The target is the NLP/P60 family lipoprotein from Staphylococcus caeli.

Target sequence: MNGPTKPDPDVKPNPSPDTTHSQDTAPVINTLDQNQQELVKYAKEQLGTPYKWGGSQMSNANQADGALDCSGLTQGLYKKIGFDLPRVTTEQVNAGKEVSKSEIQPGDLVFYNGTGHVAIYIGNDTVIHAPEENDVVKESPLNMMPVENVRRIL

Starting binder: DAARYRRIGERFYREMKALFPNAPEAAIAPDLFGYVRPGESDEENLARLRRQMLRAFPEYAALLLQ

Predicted complex (target, then binder):
Amino acid sequence: MNGPTKPDPDVKPNPSPDTTHSQDTAPVINTLDQNQQELVKYAKEQLGTPYKWGGSQMSNANQADGALDCSGLTQGLYKKIGFDLPRVTTEQVNAGKEVSKSEIQPGDLVFYNGTGHVAIYIGNDTVIHAPEENDVVKESPLNMMPVENVRRIL
Amino acid sequence: DAARYRRIGERFYREMKALFPNAPEAAIAPDLFGYVRPGESDEENLARLRRQMLRAFPEYAALLLQ
């Protein structure tokens, strides 16, 4: 229905016993949180994957056996949850909708240096990205460089 | 600034497309992070991009010998 690999219905620890007056047993935010949670999980599963110019090969979870460039990582992550992103950053910058940095949420694409680099926001002022040759997919601060653009796909 | 990175990327793309018209877009429209240094000239950055592209795609380095 919404992508082949999702979704756990988001089970709050406590649907309140008194929510019967509201038909909203799970807020819309919890549905978005499921995609956000899956993307963050999948992004973390790519940690340690070697950077490769033009790389499109996702690793098996936590095996670091793939090879990715920055836009190959974001494309592969979104494909796992049923969204098709363009292959290169100069096109990914137009995907989804632009949101302000102050409204950033997990799953948002973060662009640096114009369209020269893309990362995925994972919360807590942290991104995951495939940074550069001779390095690996890693966590970095959101503000490691000036944020130029934020795109929400979800 | 973003405009400089766009100019460098466009120059690199144009050069690589002319040299390697059948190259995949991922090879010639790269992520510029880590290859463009703000304190270096555009020419130094383009030279770095060329070296890294040919390292990643050694088949294209062989084509330059023809």

Nothing was measured in a lab: all the structures and effects described here are computed predictions.

The first mutant, A29->N, was predicted to bind more weakly than the starting design. The binder's A29 sat in a loop, resting against the target's V88. The mutant could not be placed reliably on the target, so its contacts are unknown, but a polar amide may be a poor partner for valine. The starting design remained the incumbent, the best design so far.

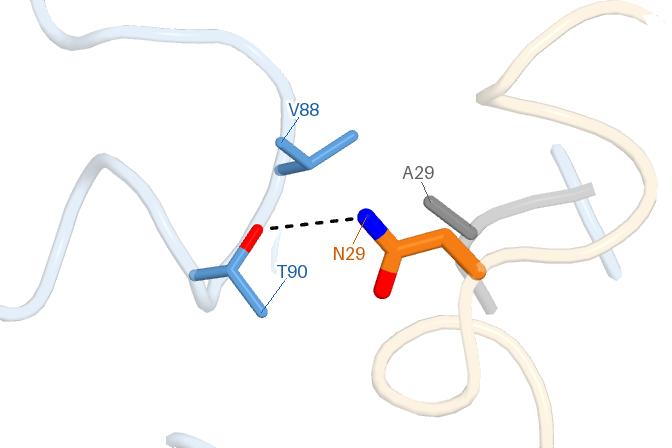
A29->N beside the target's V88 and T90, with the old side chain in gray, the new one in orange and target residues in blue. Each close-up shows one of several predicted models, with close polar atoms joined by dashes; only those that persist from model to model count as bonds in the text.

With Q52->R and F57->M together, computed binding went down. Q52, in the binder's second helix, and F57, in the loop after it, had both lain against the target's W53. Again no trustworthy complex emerged, and the loss could not be assigned to either substitution.

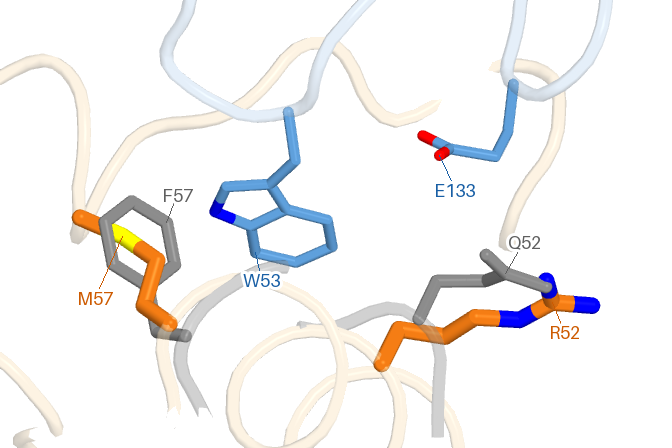
Q52->R and F57->M with the target's W53 and E133.

M53->V was predicted to be very damaging. The binder's M53, also in the second helix, had been another neighbor of the target's W53. The mutant's placement was too uncertain to interpret, though a short, branched valine may not reach as far as methionine, and it generally suits helices less well.

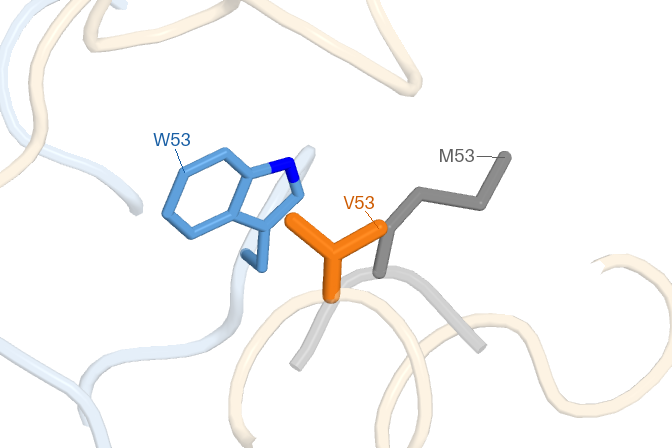
The binder's M53->V next to the target's W53.

Predicted binding was much stronger with Q52->E, which became the incumbent. Glutamate leaned on the target's W53 just as glutamine had, and the backbone of the binder's A26 gained a hydrogen bond to that tryptophan. The two side chains are nearly the same shape, so the charge may have helped settle the binder around W53, but the contacts did not show how.

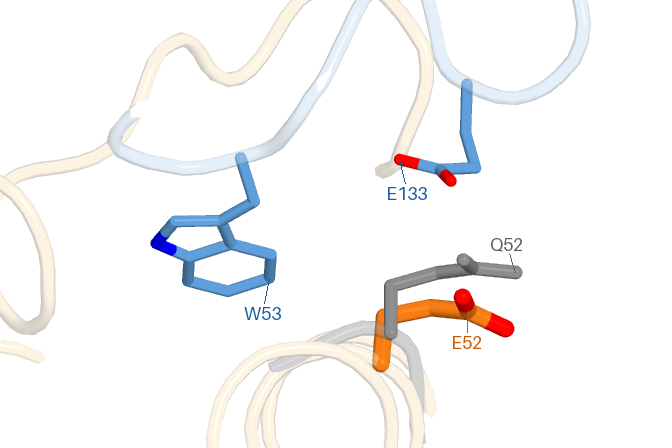
Q52->E with the target's W53 and E133.

At the same position, E52->H was predicted to bind more weakly. Histidine still touched the target's W53, but the hydrogen bond from the binder's A26 backbone disappeared. Contact with the tryptophan was apparently not all that mattered here, and E52 stayed.

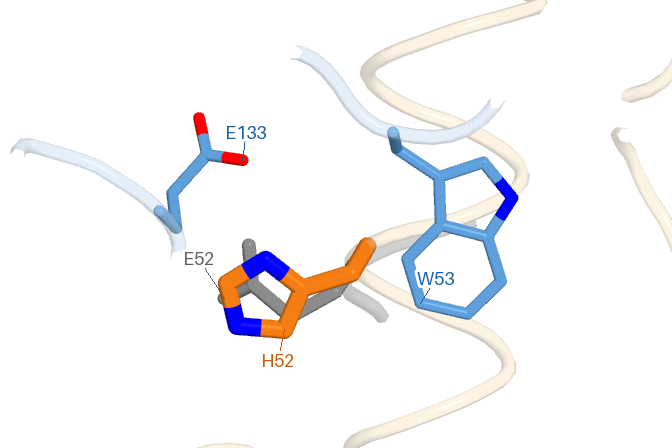
E52->H with the target's W53 and E133.

Computed binding fell sharply with P30->E in the binder's loop. Proline had rested on the target's W53. Glutamate kept that contact and made a hydrogen bond to the target's Y51, but it also brought a negative charge close to the target's D69, and the binder's A26 lost its backbone bond to W53. Repulsion and the loss of a rigid, nonpolar ring probably outweighed the new bond.

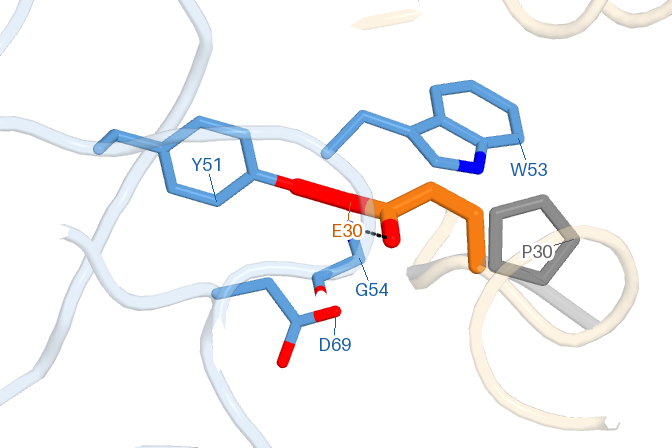
P30->E among the target's Y51, W53, G54 and D69.

A26->F left predicted binding about the same and was not kept. Like alanine, phenylalanine at this loop position lay against the target's G54 and R87 and bonded to W53 through its backbone, while the binder's A27 lost its own backbone bond to W53. There seemed to be room for a large ring, but it found no new partner.

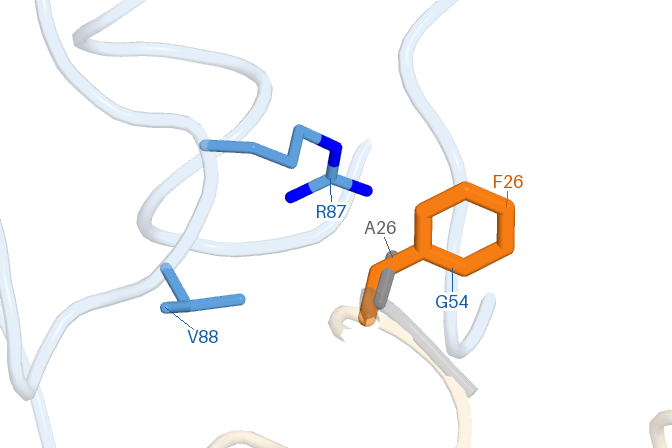
A26->F beside the target's G54, R87 and V88.

A26->E was predicted to be advantageous, and it joined E52 in the incumbent. Glutamate kept alanine's contacts with the target's W53, G54 and R87. Further along the loop, the binder's D31 left the like-charged target residue D69 and settled against the target's Y51. Relief of that repulsion may have contributed. An acid is also a plausible neighbor for R87, although no salt bridge appeared.

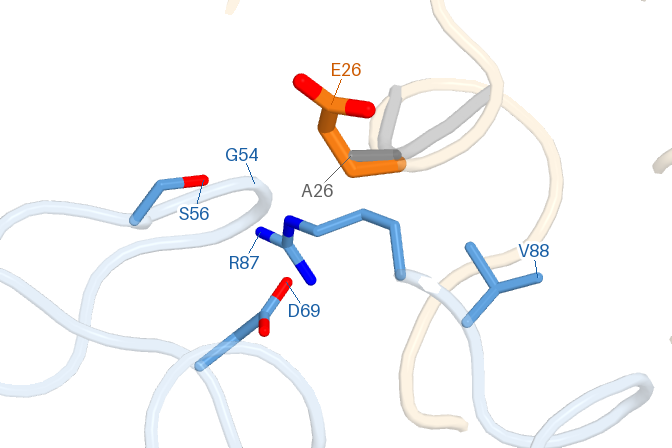
A26->E with the target's G54, S56, D69, R87 and V88.

On its own, F57->M made predicted binding weaker. Methionine still reached the target's W53, but the binder's E26 lost its backbone bond to that residue, and the binder's D31 returned to the target's D69. A flat, rigid ring may brace the tryptophan better than a flexible chain does, and F57 was retained.

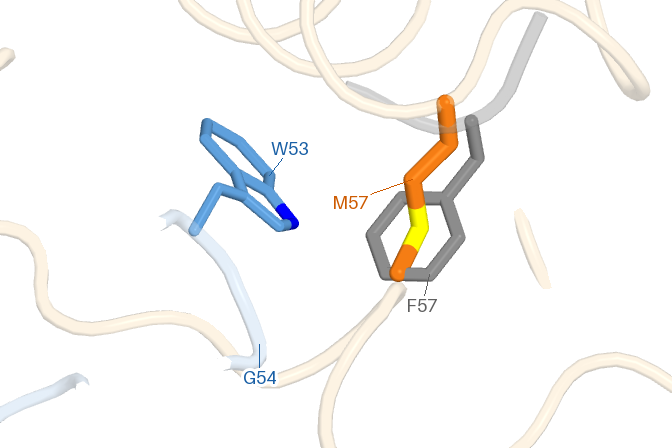
F57->M with the target's W53 and G54.

The double mutant P30->I with L32->E was predicted to be tolerated, with no real gain, so the incumbent stood. Isoleucine preserved proline's contact with the target's W53. Position 32, in the same loop, changed partners altogether. Leucine had lain on the target's G116, bonded to it backbone to backbone, whereas glutamate touched the target's Y51, W53 and E132 and bonded to the backbone of E133, close to that residue's negative charge. The binder's D31 shifted too, gaining a bond to the backbone of the target's S71 but approaching D69. Gains and losses may have cancelled in this rearranged loop.

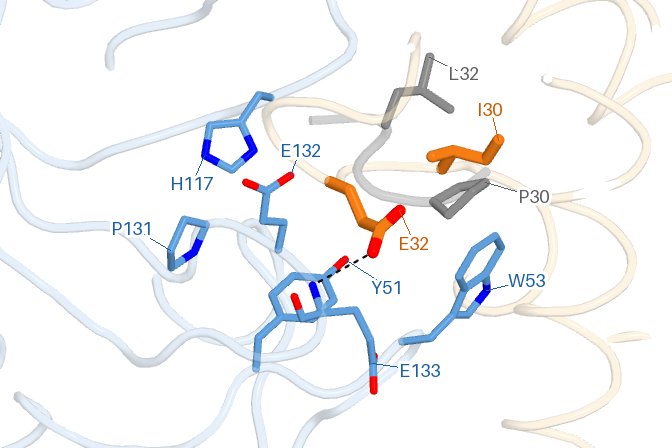
L32->E and P30->I, with the old binder laid onto the new pose, among the target's Y51, W53, H117, P131, E132 and E133.

Combining Y5->T with G34->R sent computed binding far down. Y5, in the binder's first helix, had rested on the target's N113, and threonine kept the contact while adding a hydrogen bond. The loop residue G34 had only grazed the target's P131 and E132, whereas arginine formed a salt bridge with E132. However, the binder's F33 and Y35 lost their packing against the target's E132 and E133 respectively, and the binder's E26 lost its backbone bond. Losing the tyrosine ring or the glycine's flexibility could each have been costly, and the pair did not separate the two.

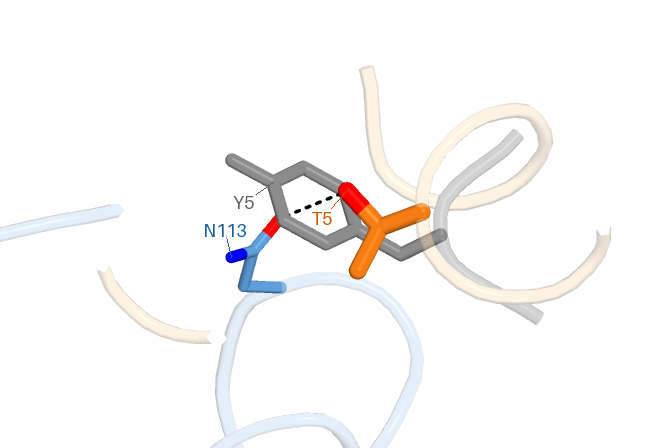
Y5->T beside the target's N113.

E26->I made little difference to predicted binding, and glutamate stayed. Isoleucine kept the contacts with the target's W53, G54 and R87 and added D69 and V88. Elsewhere, the binder's R6 reached the target's G114, but hydrogen bonds were lost from the binder's A27 to W53 and from its Y35 to E133. Since a nonpolar residue did about as well, a negative charge did not seem essential at position 26.

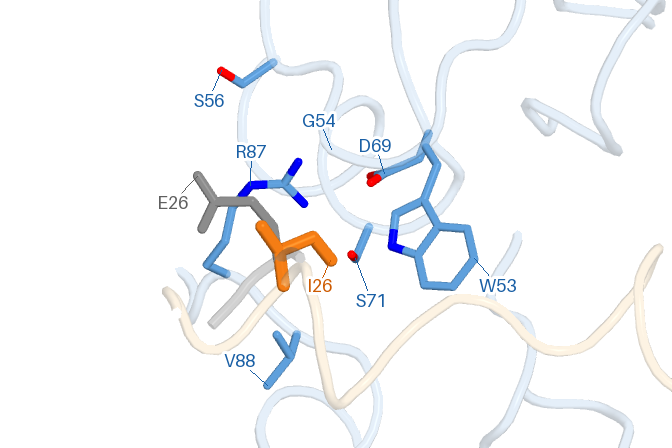
E26->I with the target's W53, G54, S56, D69, S71, R87 and V88.

The mutant Y5->A was predicted to bind far more weakly. Alanine still touched the target's N113, and no contact was lost elsewhere, so the contacts alone did not explain the drop. Tyrosine's broad ring may cover N113 more fully, or help hold the binder's own fold together. The result also suggested that losing Y5 could have been enough to account for the Y5->T, G34->R outcome.

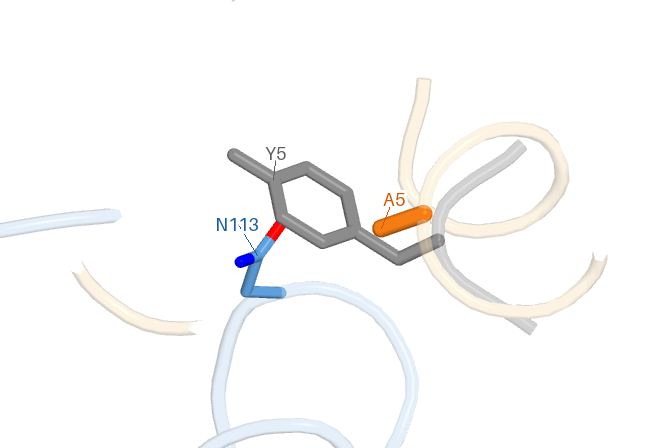
Y5->A beside the target's N113.

P30->N was predicted to be strongly damaging. Asparagine gave up proline's contact with the target's W53 and only brushed D69, and the binder's E26 lost its backbone bond to W53. Both polar replacements at position 30 had fared badly, while isoleucine had been tolerated in a double mutant. That pattern pointed to a need for nonpolar surface against the tryptophan.

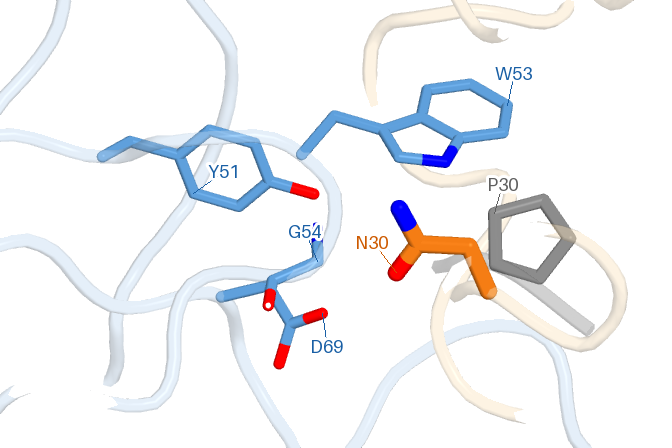
P30->N among the target's Y51, W53, G54 and D69.

Predicted binding was weaker after F33->E. In the binder's loop, phenylalanine had spread across the target's H117, P131, E132 and M145. Glutamate kept H117 and M145 and made hydrogen bonds to the target's N113 and, backbone to backbone, G116. It lost P131 and E132, however, while the binder's L32 no longer lay on G116 and its D31 moved near the target's D69. A negative charge may be unwelcome beside the target's acidic E132 and E133.

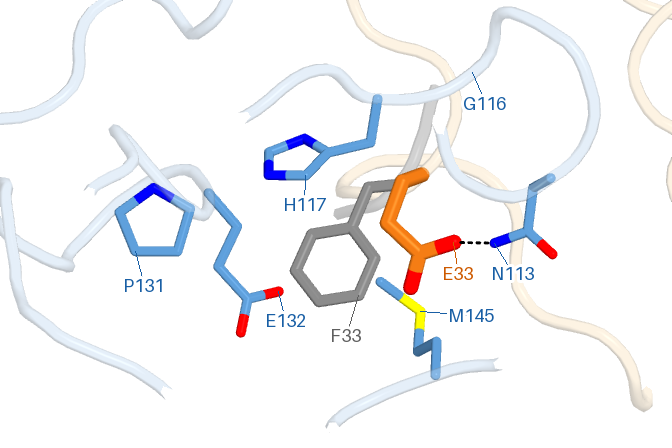
F33->E with the target's N113, G116, H117, P131, E132 and M145.

F33->N together with M53->F was predicted to bind more tightly, and both substitutions entered the incumbent. Asparagine touched less of the target than phenylalanine had, but it stayed on H117 and added a hydrogen bond to the backbone of P131. In the second helix, the binder's new F53 took over methionine's contact with the target's W53. A neutral amide can donate a hydrogen bond without adding charge, and an aromatic ring is a natural partner for tryptophan. Either could explain the gain, as neither was tried alone.

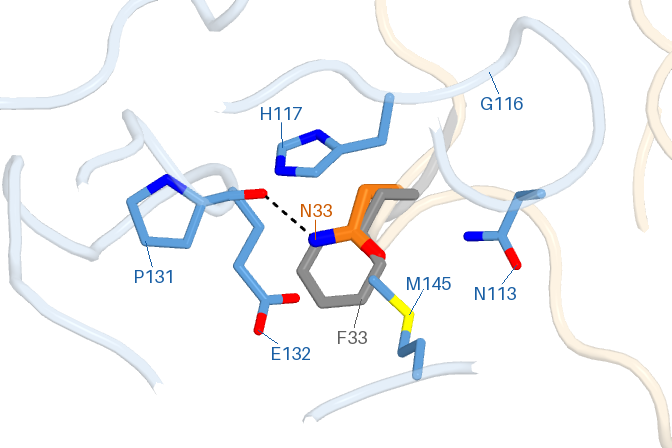
F33->N with the target's N113, G116, H117, P131, E132 and M145.

Computed binding went down with A27->T and E52->R. Threonine kept the loop's backbone bond to the target's W53. Arginine stayed against W53 and formed a salt bridge with the target's E133, but the binder's A56, a turn further along the helix, lost touch with the tryptophan. Reaching for E133 may have disturbed the helix's fit, though the threonine could share the blame. Neither substitution was kept.

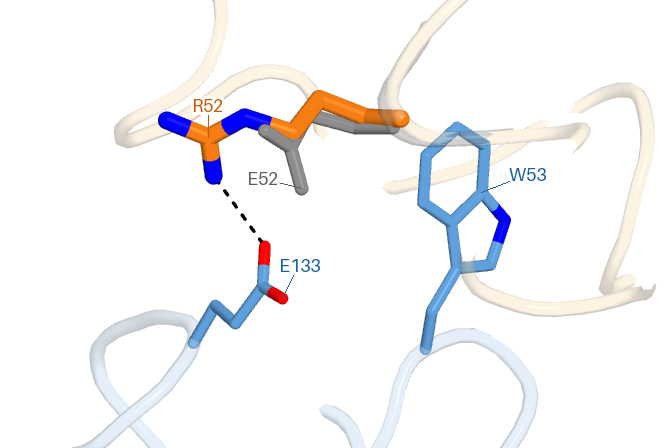
E52->R with the target's W53 and E133.

With Y5->R, predicted binding was much weaker. Arginine lay against the target's N113 as tyrosine had, and the other contacts were unchanged, leaving no visible cause. Since a long side chain did not stand in for tyrosine any more than the short ones had, the aromatic ring itself probably mattered.

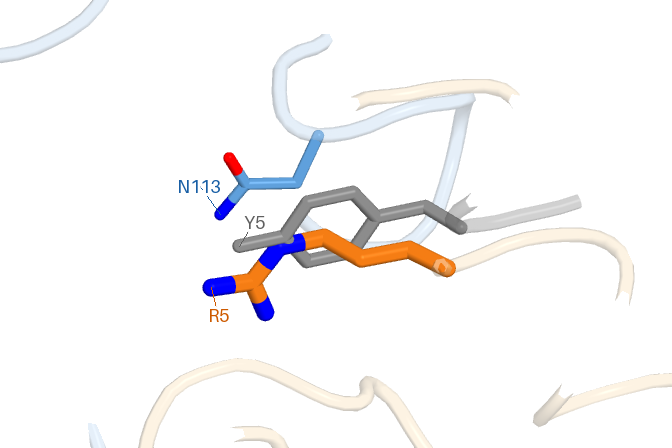
Y5->R beside the target's N113.

The best design overall carried A26->E, F33->N, Q52->E and M53->F. It was predicted to bind much more tightly than the starting design, with a confidently modelled interface.

Final binder: DAARYRRIGERFYREMKALFPNAPEEAIAPDLNGYVRPGESDEENLARLRREFLRAFPEYAALLLQ

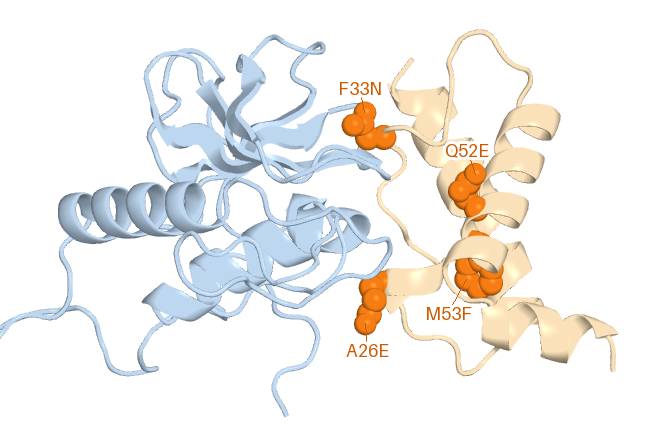
The whole final complex, with the target in pale blue, the binder in pale orange and the side chains that differ from the start as orange spheres.

Above all, the predictions favored a binder that surrounded the target's W53. In the final design, the binder's F12, P30, Y35, E52, F53, A56 and F57 all lay against it, and the backbone of A27 bonded to it. The preferred choices were proline or perhaps another nonpolar residue at 30, glutamate at 52, a large hydrophobic side chain at 53 and phenylalanine at 57. Away from the tryptophan, the predictions strongly favored tyrosine at 5 against the target's N113, and preferred alanine to asparagine at 29 against V88.

The rest of the binder's loop supplied hydrogen bonds: D31 to the target's Y51 and H117, L32 to the backbone of G116, N33 to the backbone of P131, and Y35 to E133. Position 33 did better with a neutral side chain, either phenylalanine or asparagine alongside F53, than with an acid. Position 26, beside the target's R87, was permissive, with glutamate and isoleucine doing about equally well.

The predictions argued against polar residues at 30, valine at 53, histidine at 52 and replacing Y5, and they hinted that acids are best kept away from the target's D69. They also gave little reason to chase isolated polar contacts, since the mutants that gained salt bridges to the target's E132 or E133, each carrying a second substitution, were both predicted to bind more weakly.